The starting design is a 117-residue nanobody that sits against the strands and neighbouring loops of a cupin type-2 domain-containing protein. Every structure and outcome here is a computed prediction, and none comes from an assay.

Target sequence: MKPINVKEKFKSFKAQWSPHQIAVVDNMQVLLAKLKDEFVWHKHEQEDELFFVQKGTLEMHFRDSIEIVNQGEIIVVPKGVEHCPKTQNGEEVHVLLFEKLDTKHTGNVIDKKTKTHYPKI

Starting nanobody: QVQLQESGGGLVQPGGSLRLSCAASGFLISRALMRWYRQAPGEEREFVAFISSSGDRTNYADSVKGRFTISRDNGKNTLYLQMNSLKPEDTAVYFCVARRPGGPESWGQGTQVTVSS

Predicted starting complex, target first:
């Protein structure tokens, strides 16, 4: 096993809103993502999601509030909670995500992004 | 309709102080993320400070830490920026910016601050 340098992993991709897997820990995964502008309102019915800001400042919008997450801070979005991640003034924000591996595998149920769509780096 | 009106800018000597105000209408500042930005001629807008909707979290650009203080008066629905120890590099148009949950950014028209050396 060798250390993973998070800053160096961020240099290996440019795509925004595209989580990239850097590690697996038990049934959890560690993803890196680059965020810019705003995403859509969404929720994850089956998993909590941790955001750990590595660079920049994240605006996490909830229906009744906004939470500012600065570099070095985390926020946990519980399952079922609707949210919309946004960034300020066109800045690119780098986040580490910690969440369960997708364990649902049914042809009729879609509750989140599938793990097969996450590039490994 | 959301409106933001800055005031309090002007000409000041280096080392001096100014207090900017931003009167808000059409929403409650206690329910919004409030920020100050500034823009010097020929440059991009630069973050200066924010205050959270609860008022318990503030942050500042490194260039102004220790000299500027963001605050607000919910009863007057007004955001403030106290600027002390002003330097020529603080010369800019200062903008008040508001973001309500799920909403767009709303920008004021700006107020000019000039620090002459």
């Amino acid at each position: 096993m060798k250390p993973i340098n998070v800053k160096e992993k961020f240099k290996s991709f440019k795509a925004q809103w595209s989580p990239h897997q850097i590690a697996v820990v038990d049934n959890m995964q560690v993803l890196l993502a680059k965020l810019k502008d705003e995403f859509v309102w969404h929720k994850h019915e089956q998993e909590d999601e941790l955001f750990f800001v590595q660079k920049g400042t994240l605006e996490m919008h909830f229906r009744d509030s906004i939470e500012i997450v600065n570099q070095g801070e985390i926020i946990v979005v519980p399952k079922g909670v609707e949210h919309c991640p946004k960034t300020q003034n066109g800045e690119e924000v780098h986040v580490l995500l910690f969440e369960k591996l997708d364990t649902k595998h049914t042809g009729n149920v879609i509750d989140k992004k599938t793990k097969t769509h996450y590039p490994k780096i | 309709q959301v409106q933001l009106q800055e005031s309090g800018g002007g000409l000041v000597q280096p080392g001096g102080s100014l207090r900017l105000s931003c009167a808000a209408s059409g929403f409650l500042i206690s329910r919004a993320l409030m920020r100050w930005y500034r823009q010097a001629p020929g440059e991009e807008r630069e973050f200066v400070a924010f205050i959270s909707s609860s008022g318990d979290r503030t942050n500042y650009a490194d260039s102004v830490k220790g000299r500027f203080t963001i605050s607000r008066d919910n009863g007057k629905n007004t955001l403030y920026l106290q600027m002390n120890s002003l330097k020529p590099e603080d010369t800019a148009v200062y903008f008040c910016v508001a973001r309500r949950p799920g909403g767009p950014e709303s920008w004021g028209q700006g107020t000019q601050v000039t620090v002459s050396s």

Numbering runs sequentially along each chain, without an antibody numbering scheme. The binder's Arg35 in CDR1 and Arg99 in CDR3 form salt bridges with the target's Glu59, while its Arg57 in CDR2 pairs with Glu73 and hydrogen-bonds to the backbone of Ile68. The binder's Leu33 and Phe50 rest on that isoleucine, and its Pro101 lies along the target's Asp64, Ser65 and Ile66. Each mutant is compared with the baseline, the best design so far.

Q: Is the mutant with glycine 102 to arginine and glycine 103 to serine predicted to bind more strongly?

A: No, it appears to bind more weakly. In CDR3, the backbone of Gly102 hydrogen-bonds to the target's His61, and Gly103 grazes its Lys86. The mutant has no reliable placement. Glycine allows backbone angles that other residues resist, so losing both may strain the loop.

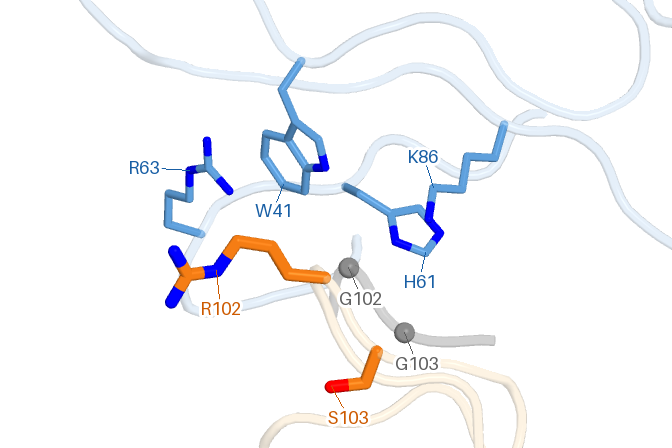
Glycine 102 to arginine and glycine 103 to serine near the target's Trp41, His61, Arg63 and Lys86, with old side chains gray, new ones orange and target residues blue. The close-ups each come from a single predicted structure, whose polar contacts are dashed; some don't hold up in repeat predictions, and the text doesn't count them.

Q: How does binding shift, if at all, with arginine 57 to leucine and arginine 100 to tyrosine?

A: It is predicted to shift downward, and the docking becomes uncertain. Leucine cannot reproduce Arg57's bonds to the target's Glu73 and Ile68 backbone. Since Arg100 in CDR3 only brushes the target's His61 and Ile66, position 57 is the likelier cause.

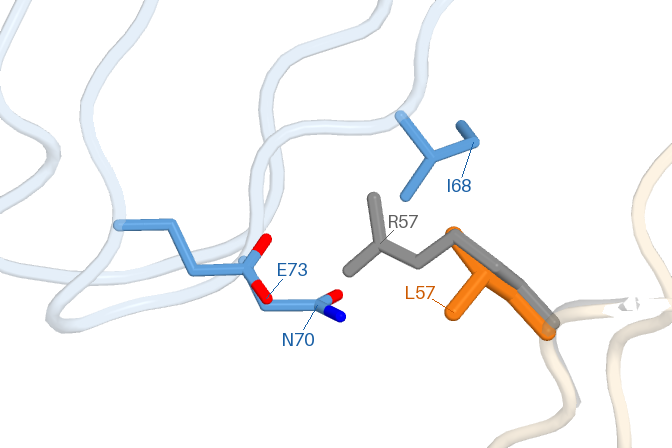
Arginine 57 to leucine, laid onto the earlier pose, beside the target's Ile68, Asn70 and Glu73.

Q: Is the mutant with arginine 57 to lysine and proline 101 to glycine worth synthesizing for tighter binding?

A: No, it is expected to bind worse, and no dependable pose emerges. Lysine keeps the charge that faces the target's Glu73. Glycine, however, removes the ring lying on the target's Asp64 to Ile66 and may loosen CDR3.

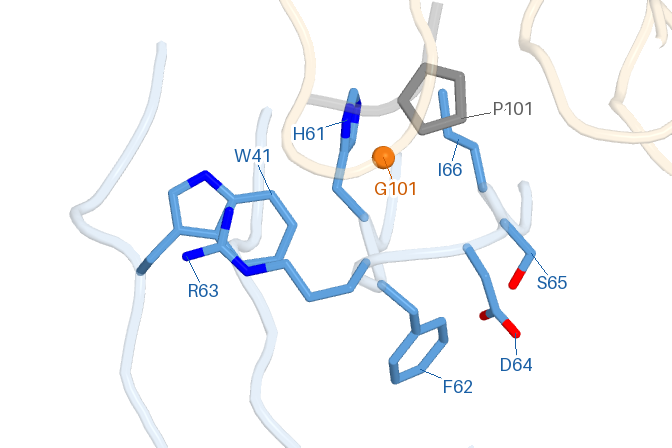
Proline 101 to glycine beside the target's Asp64, Ser65 and Ile66.

Q: How's binding affected by arginine 35 to isoleucine and arginine 99 to valine?

A: Negatively, in the prediction. Both arginines pair with the target's Glu59, and Arg35 also hydrogen-bonds to its Gln88. Hydrocarbon side chains can do neither, which may explain why the mutant finds no convincing position.

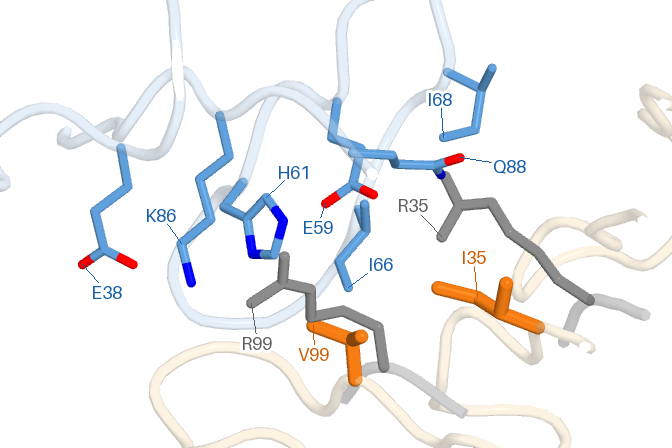
Arginine 35 to isoleucine and arginine 99 to valine around the target's Glu59, His61 and Gln88.

Q: Do arginine 57 to tyrosine and arginine 99 to leucine strengthen predicted binding?

A: No, it appears weaker, with the pose in doubt. Neutral side chains give up salt bridges to the target's Glu73 and Glu59 respectively, and their separate costs are unknown.

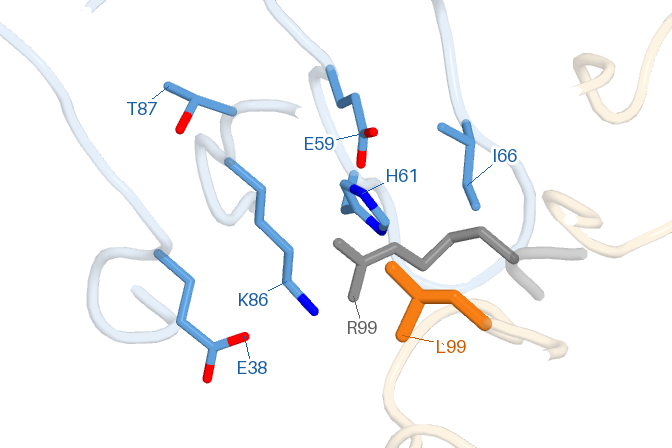
Arginine 99 to leucine near the target's Glu59, His61, Ile66 and Lys86.

Q: Which way, if any, does binding move with arginine 35 to tyrosine and proline 101 to glycine?

A: The computed shift is downward. Tyrosine has no positive charge for the target's Glu59, and glycine has no side chain to lay against its Asp64 to Ile66. Either loss could account for the unsettled docking.

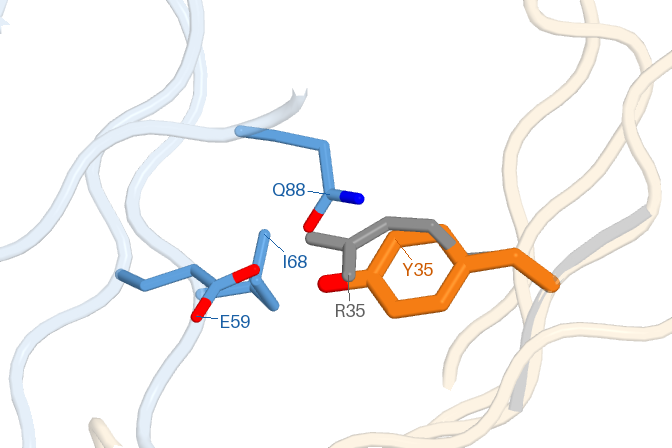
Arginine 35 to tyrosine, laid onto the earlier pose, near the target's Glu59, Ile68 and Gln88.

Q: Is the mutant with arginine 57 to lysine and arginine 99 to threonine worth making?

A: Yes, likely: it is predicted to bind better and becomes the baseline. Lys57 keeps the bonds to the target's Glu73 and Ile68 backbone, and also leans on Ile68. Thr99 gives up the Glu59 salt bridge and His61 contact but still touches the target's Ile66. It also removes a positive charge near the target's Lys86, possibly easing repulsion, although the mutants with valine or leucine here did so too and fared worse with their other replacements.

The pose shifts. The binder's Phe47 and Phe50 gain contact with the target's Asn89 and Gln88 respectively, while its Arg35 leaves Gln88 and its Tyr37 stops packing on Asn89. Neither replacement can take sole credit, but lysine's tolerance here points to the loss of Pro101 as the trouble in the earlier lysine mutant.

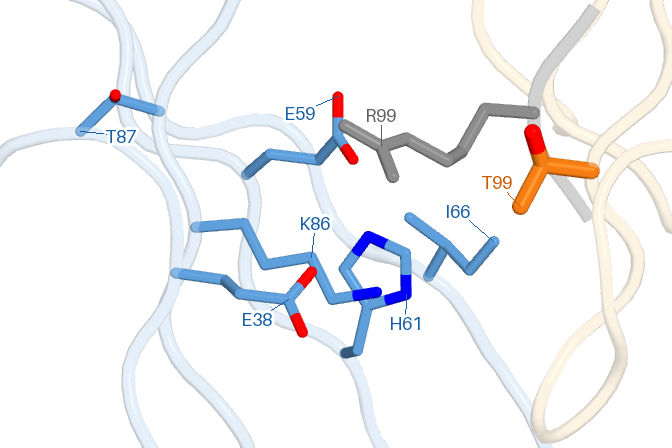
Arginine 99 to threonine near the target's Glu59, His61, Ile66 and Lys86.

Q: How's binding affected by lysine 57 to leucine and glycine 102 to glutamate?

A: Negatively, as modelled. The binder adopts a different pose, with Leu57 on the target's Asp37 and Glu38, away from Ile68 and Glu73. Position 102 goes from brushing the target's Phe62 and Arg63 to brushing its Thr116. The charge at 57 may help fix the orientation.

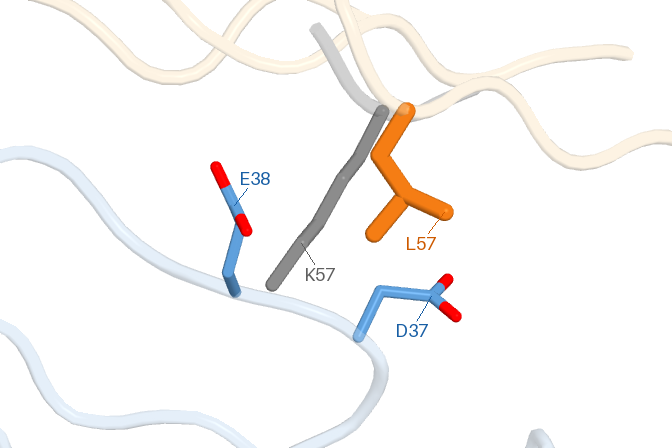
Lysine 57 to leucine beside the target's Asp37 and Glu38, with the old binder laid onto the new pose.

Q: Is the mutant with arginine 35 to threonine and arginine 100 to tyrosine predicted to bind more strongly?

A: No, it appears to bind more weakly. Short, neutral Thr35 loses the salt bridge with the target's Glu59 and makes no lasting contact. Tyr100 skims the target's Ile66 just as arginine does, so the missing bridge is the probable cause.

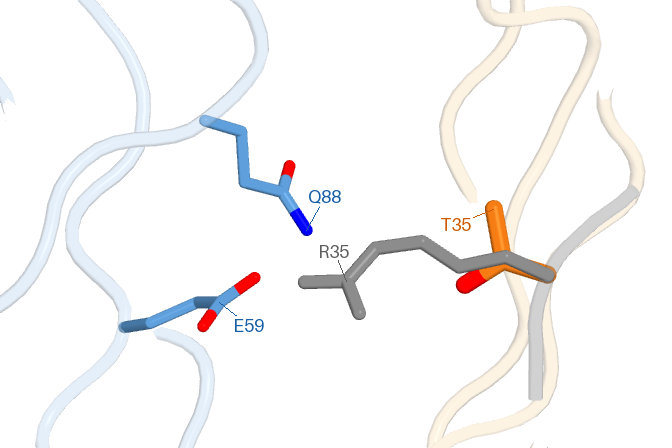
Arginine 35 to threonine facing the target's Glu59 and Gln88.

Q: How does binding shift with asparagine 59 to glutamine and proline 101 to arginine?

A: It shifts far downward in the prediction, leaving no trustworthy pose. The binder's Asn59 in CDR2 has no steady contact to lose. Suspicion falls on trading Pro101's compact ring, seated on the target's Asp64 to Ile66, for a long, flexible chain.

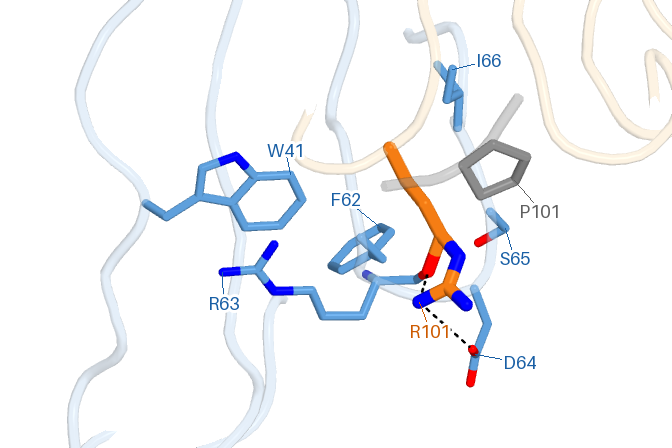
Proline 101 to arginine beside the target's Arg63, Asp64, Ser65 and Ile66.

Q: Would arginine 35 to leucine with phenylalanine 50 to serine be worth synthesizing?

A: No, it is expected to bind far worse, and its placement is unresolved. Leucine cannot pair with the target's Glu59, and serine lacks the ring that covers its Ile68 and Gln88. The two losses cannot be separated.

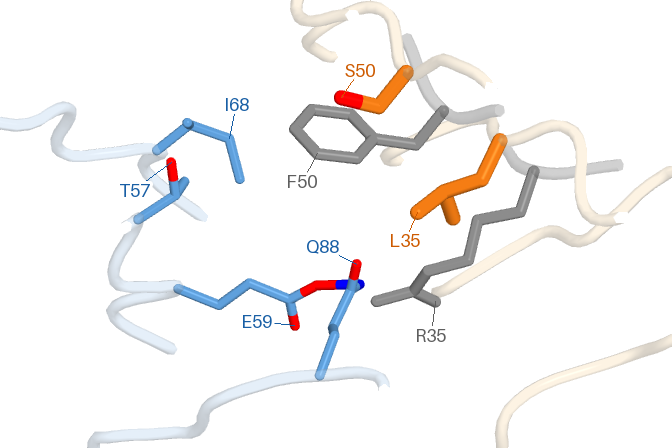
Arginine 35 to leucine and phenylalanine 50 to serine near the target's Glu59, Ile68 and Gln88.

Q: How's binding affected by leucine 33 to valine and glycine 102 to asparagine?

A: It isn't, really: predicted binding is about the same, and the baseline stays. Position 33 in CDR1 moves from the target's Glu59 and Ile68 to its Ile66, which the binder's Thr99 lets go. Asn102 turns a glancing touch on the target's Arg63 into packing and a hydrogen bond. Gains and losses may cancel.

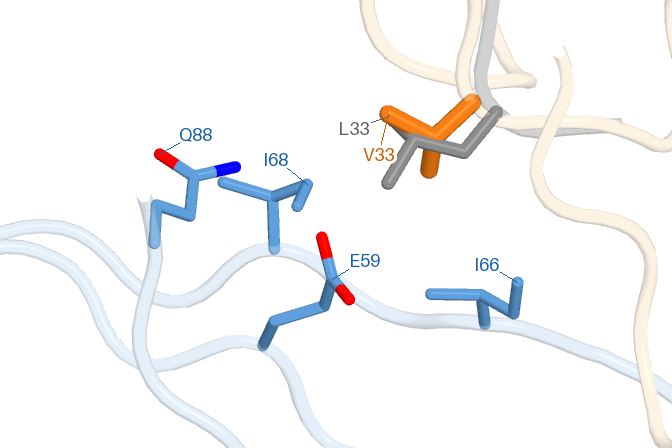
Leucine 33 to valine near the target's Glu59, Ile66 and Ile68.

Q: Are isoleucine 29 to phenylalanine and glycine 102 to valine predicted to tighten binding?

A: Yes, this mutant appears to bind more strongly and is the new baseline. Val102 packs against the target's Trp41 and Arg63, where glycine offers little, and its small hydrophobic side chain plausibly suits the tryptophan ring. The binder's Arg31 now meets the target's Asp64, and the Pro101 backbone hydrogen-bonds to its His61, though Thr99 leaves Ile66. Position 29 in CDR1 makes no steady contact before or after, but an indirect contribution remains possible.

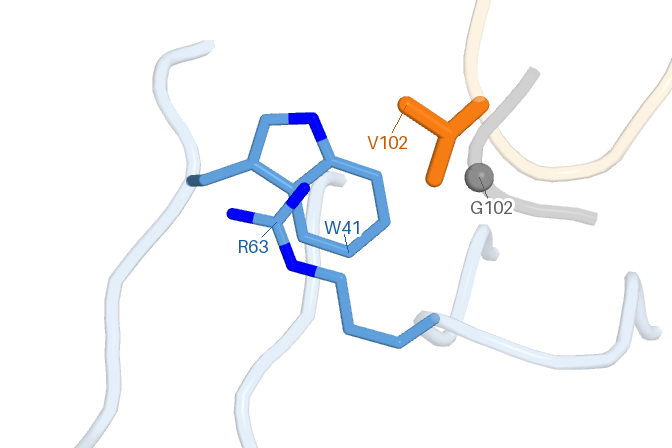
Glycine 102 to valine beside the target's Trp41 and Arg63.

Q: What shift in binding, if any, follows leucine 33 to phenylalanine and phenylalanine 50 to tryptophan?

A: A large downward one is predicted, with no credible docking. Leu33 lies on the target's Glu59, Ile66 and Ile68, and Phe50 on its Ile68 and Gln88. Enlarging both probably crowds the space around Ile68.

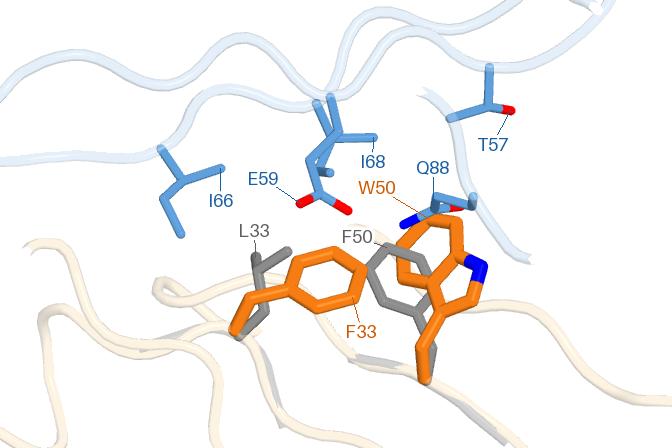
Leucine 33 to phenylalanine and phenylalanine 50 to tryptophan, laid onto the earlier pose, around the target's Glu59, Ile66, Ile68 and Gln88.

Q: Is the mutant with leucine 33 to valine and phenylalanine 50 to glutamate worth making?

A: Yes, likely: predicted binding improves, and both replacements enter the baseline. Val33 keeps the target's Ile66 and Ile68 while releasing its Glu59. Glu50 loses the packing on Ile68 and Gln88 and puts a negative charge near Glu59, so its own contacts do not explain the gain. Elsewhere, the binder's Arg35 and Tyr37 again pack on the target's Gln88 and Asn89 respectively, and its Asn59 hydrogen-bonds to the target's Asn70. Reduced bulk may let these surfaces settle together.

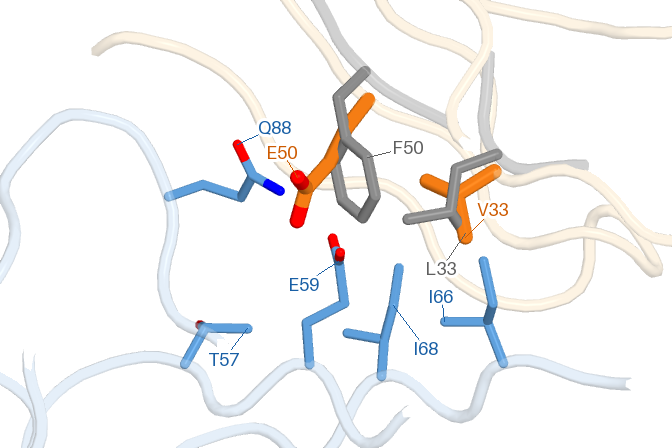
Leucine 33 to valine and phenylalanine 50 to glutamate near the target's Glu59, Ile66, Ile68 and Gln88.

Q: How's binding affected by arginine 31 to serine and arginine 35 to lysine?

A: Very negatively, by prediction, and the pose is no longer secure. Serine may be too short to reach the target's Asp64. Lysine keeps the charge facing its Glu59 but lacks the broad, flat tip of arginine, which also packs on Gln88. Charge alone may not suffice, though Ser31 could be responsible.

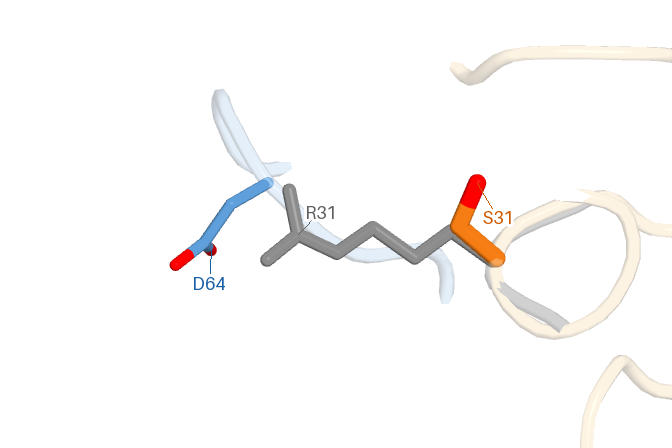
Arginine 31 to serine, laid onto the earlier pose, beside the target's Asp64.

Q: Is the mutant with asparagine 59 to tyrosine and proline 101 to tryptophan predicted to bind more strongly?

A: No, it appears to bind far more weakly and cannot be placed with confidence. Bulky tyrosine may disrupt the binder's hydrogen bond to the target's Asn70. Tryptophan may disturb both the fit along the target's Asp64 to Ile66 and the backbone bond to its His61.

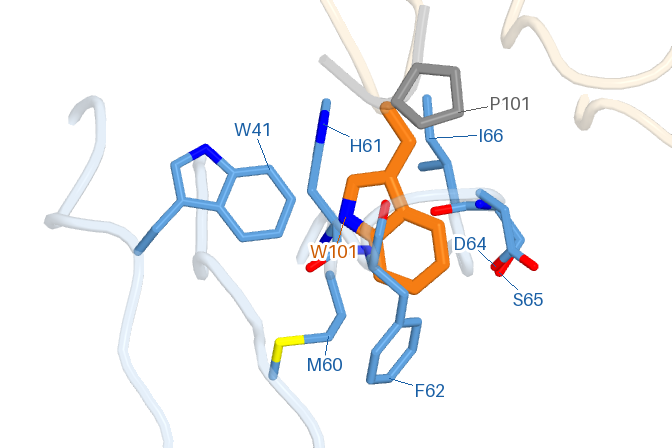
Proline 101 to tryptophan, laid onto the earlier pose, near the target's His61, Asp64, Ser65 and Ile66.

The best design overall carries Phe29, Val33, Glu50, Lys57, Thr99 and Val102. It is predicted to bind far better than the start, with a confidently modelled interface.

Final nanobody: QVQLQESGGGLVQPGGSLRLSCAASGFLFSRAVMRWYRQAPGEEREFVAEISSSGDKTNYADSVKGRFTISRDNGKNTLYLQMNSLKPEDTAVYFCVATRPVGPESWGQGTQVTVSS

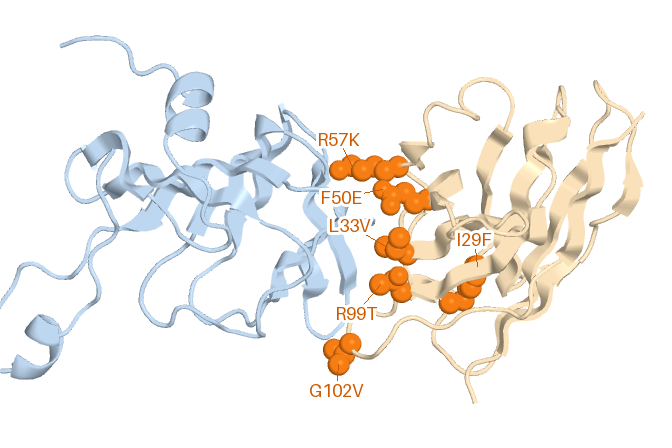
The final complex, with the target pale blue, the binder pale orange and side chains that differ from the start as orange spheres.

Because replacements come in pairs, the lessons for single positions are inferences. The predictions favor arginine at binder position 35 for the target's Glu59, and a positive side chain at 57 for its Glu73 and Ile68 backbone. They favor compact side chains for packing: proline at 101 along the target's Asp64 to Ile66, valine at 102 against its Trp41 and Arg63, and valine or leucine at 33 over its Ile66 and Ile68.

Around this core, the binder's Arg31 meets the target's Asp64, its Asn59 bonds to Asn70, and its framework Tyr37 and Phe47 hold Asn89. Threonine at 99 and glutamate at 50 are accepted, without evidence that either helps alone. The predictions argue against replacing Arg35 or Pro101, neutralizing position 57, or enlarging 33 and 50 together, and the mutants with a charged residue at 102 also fare worse.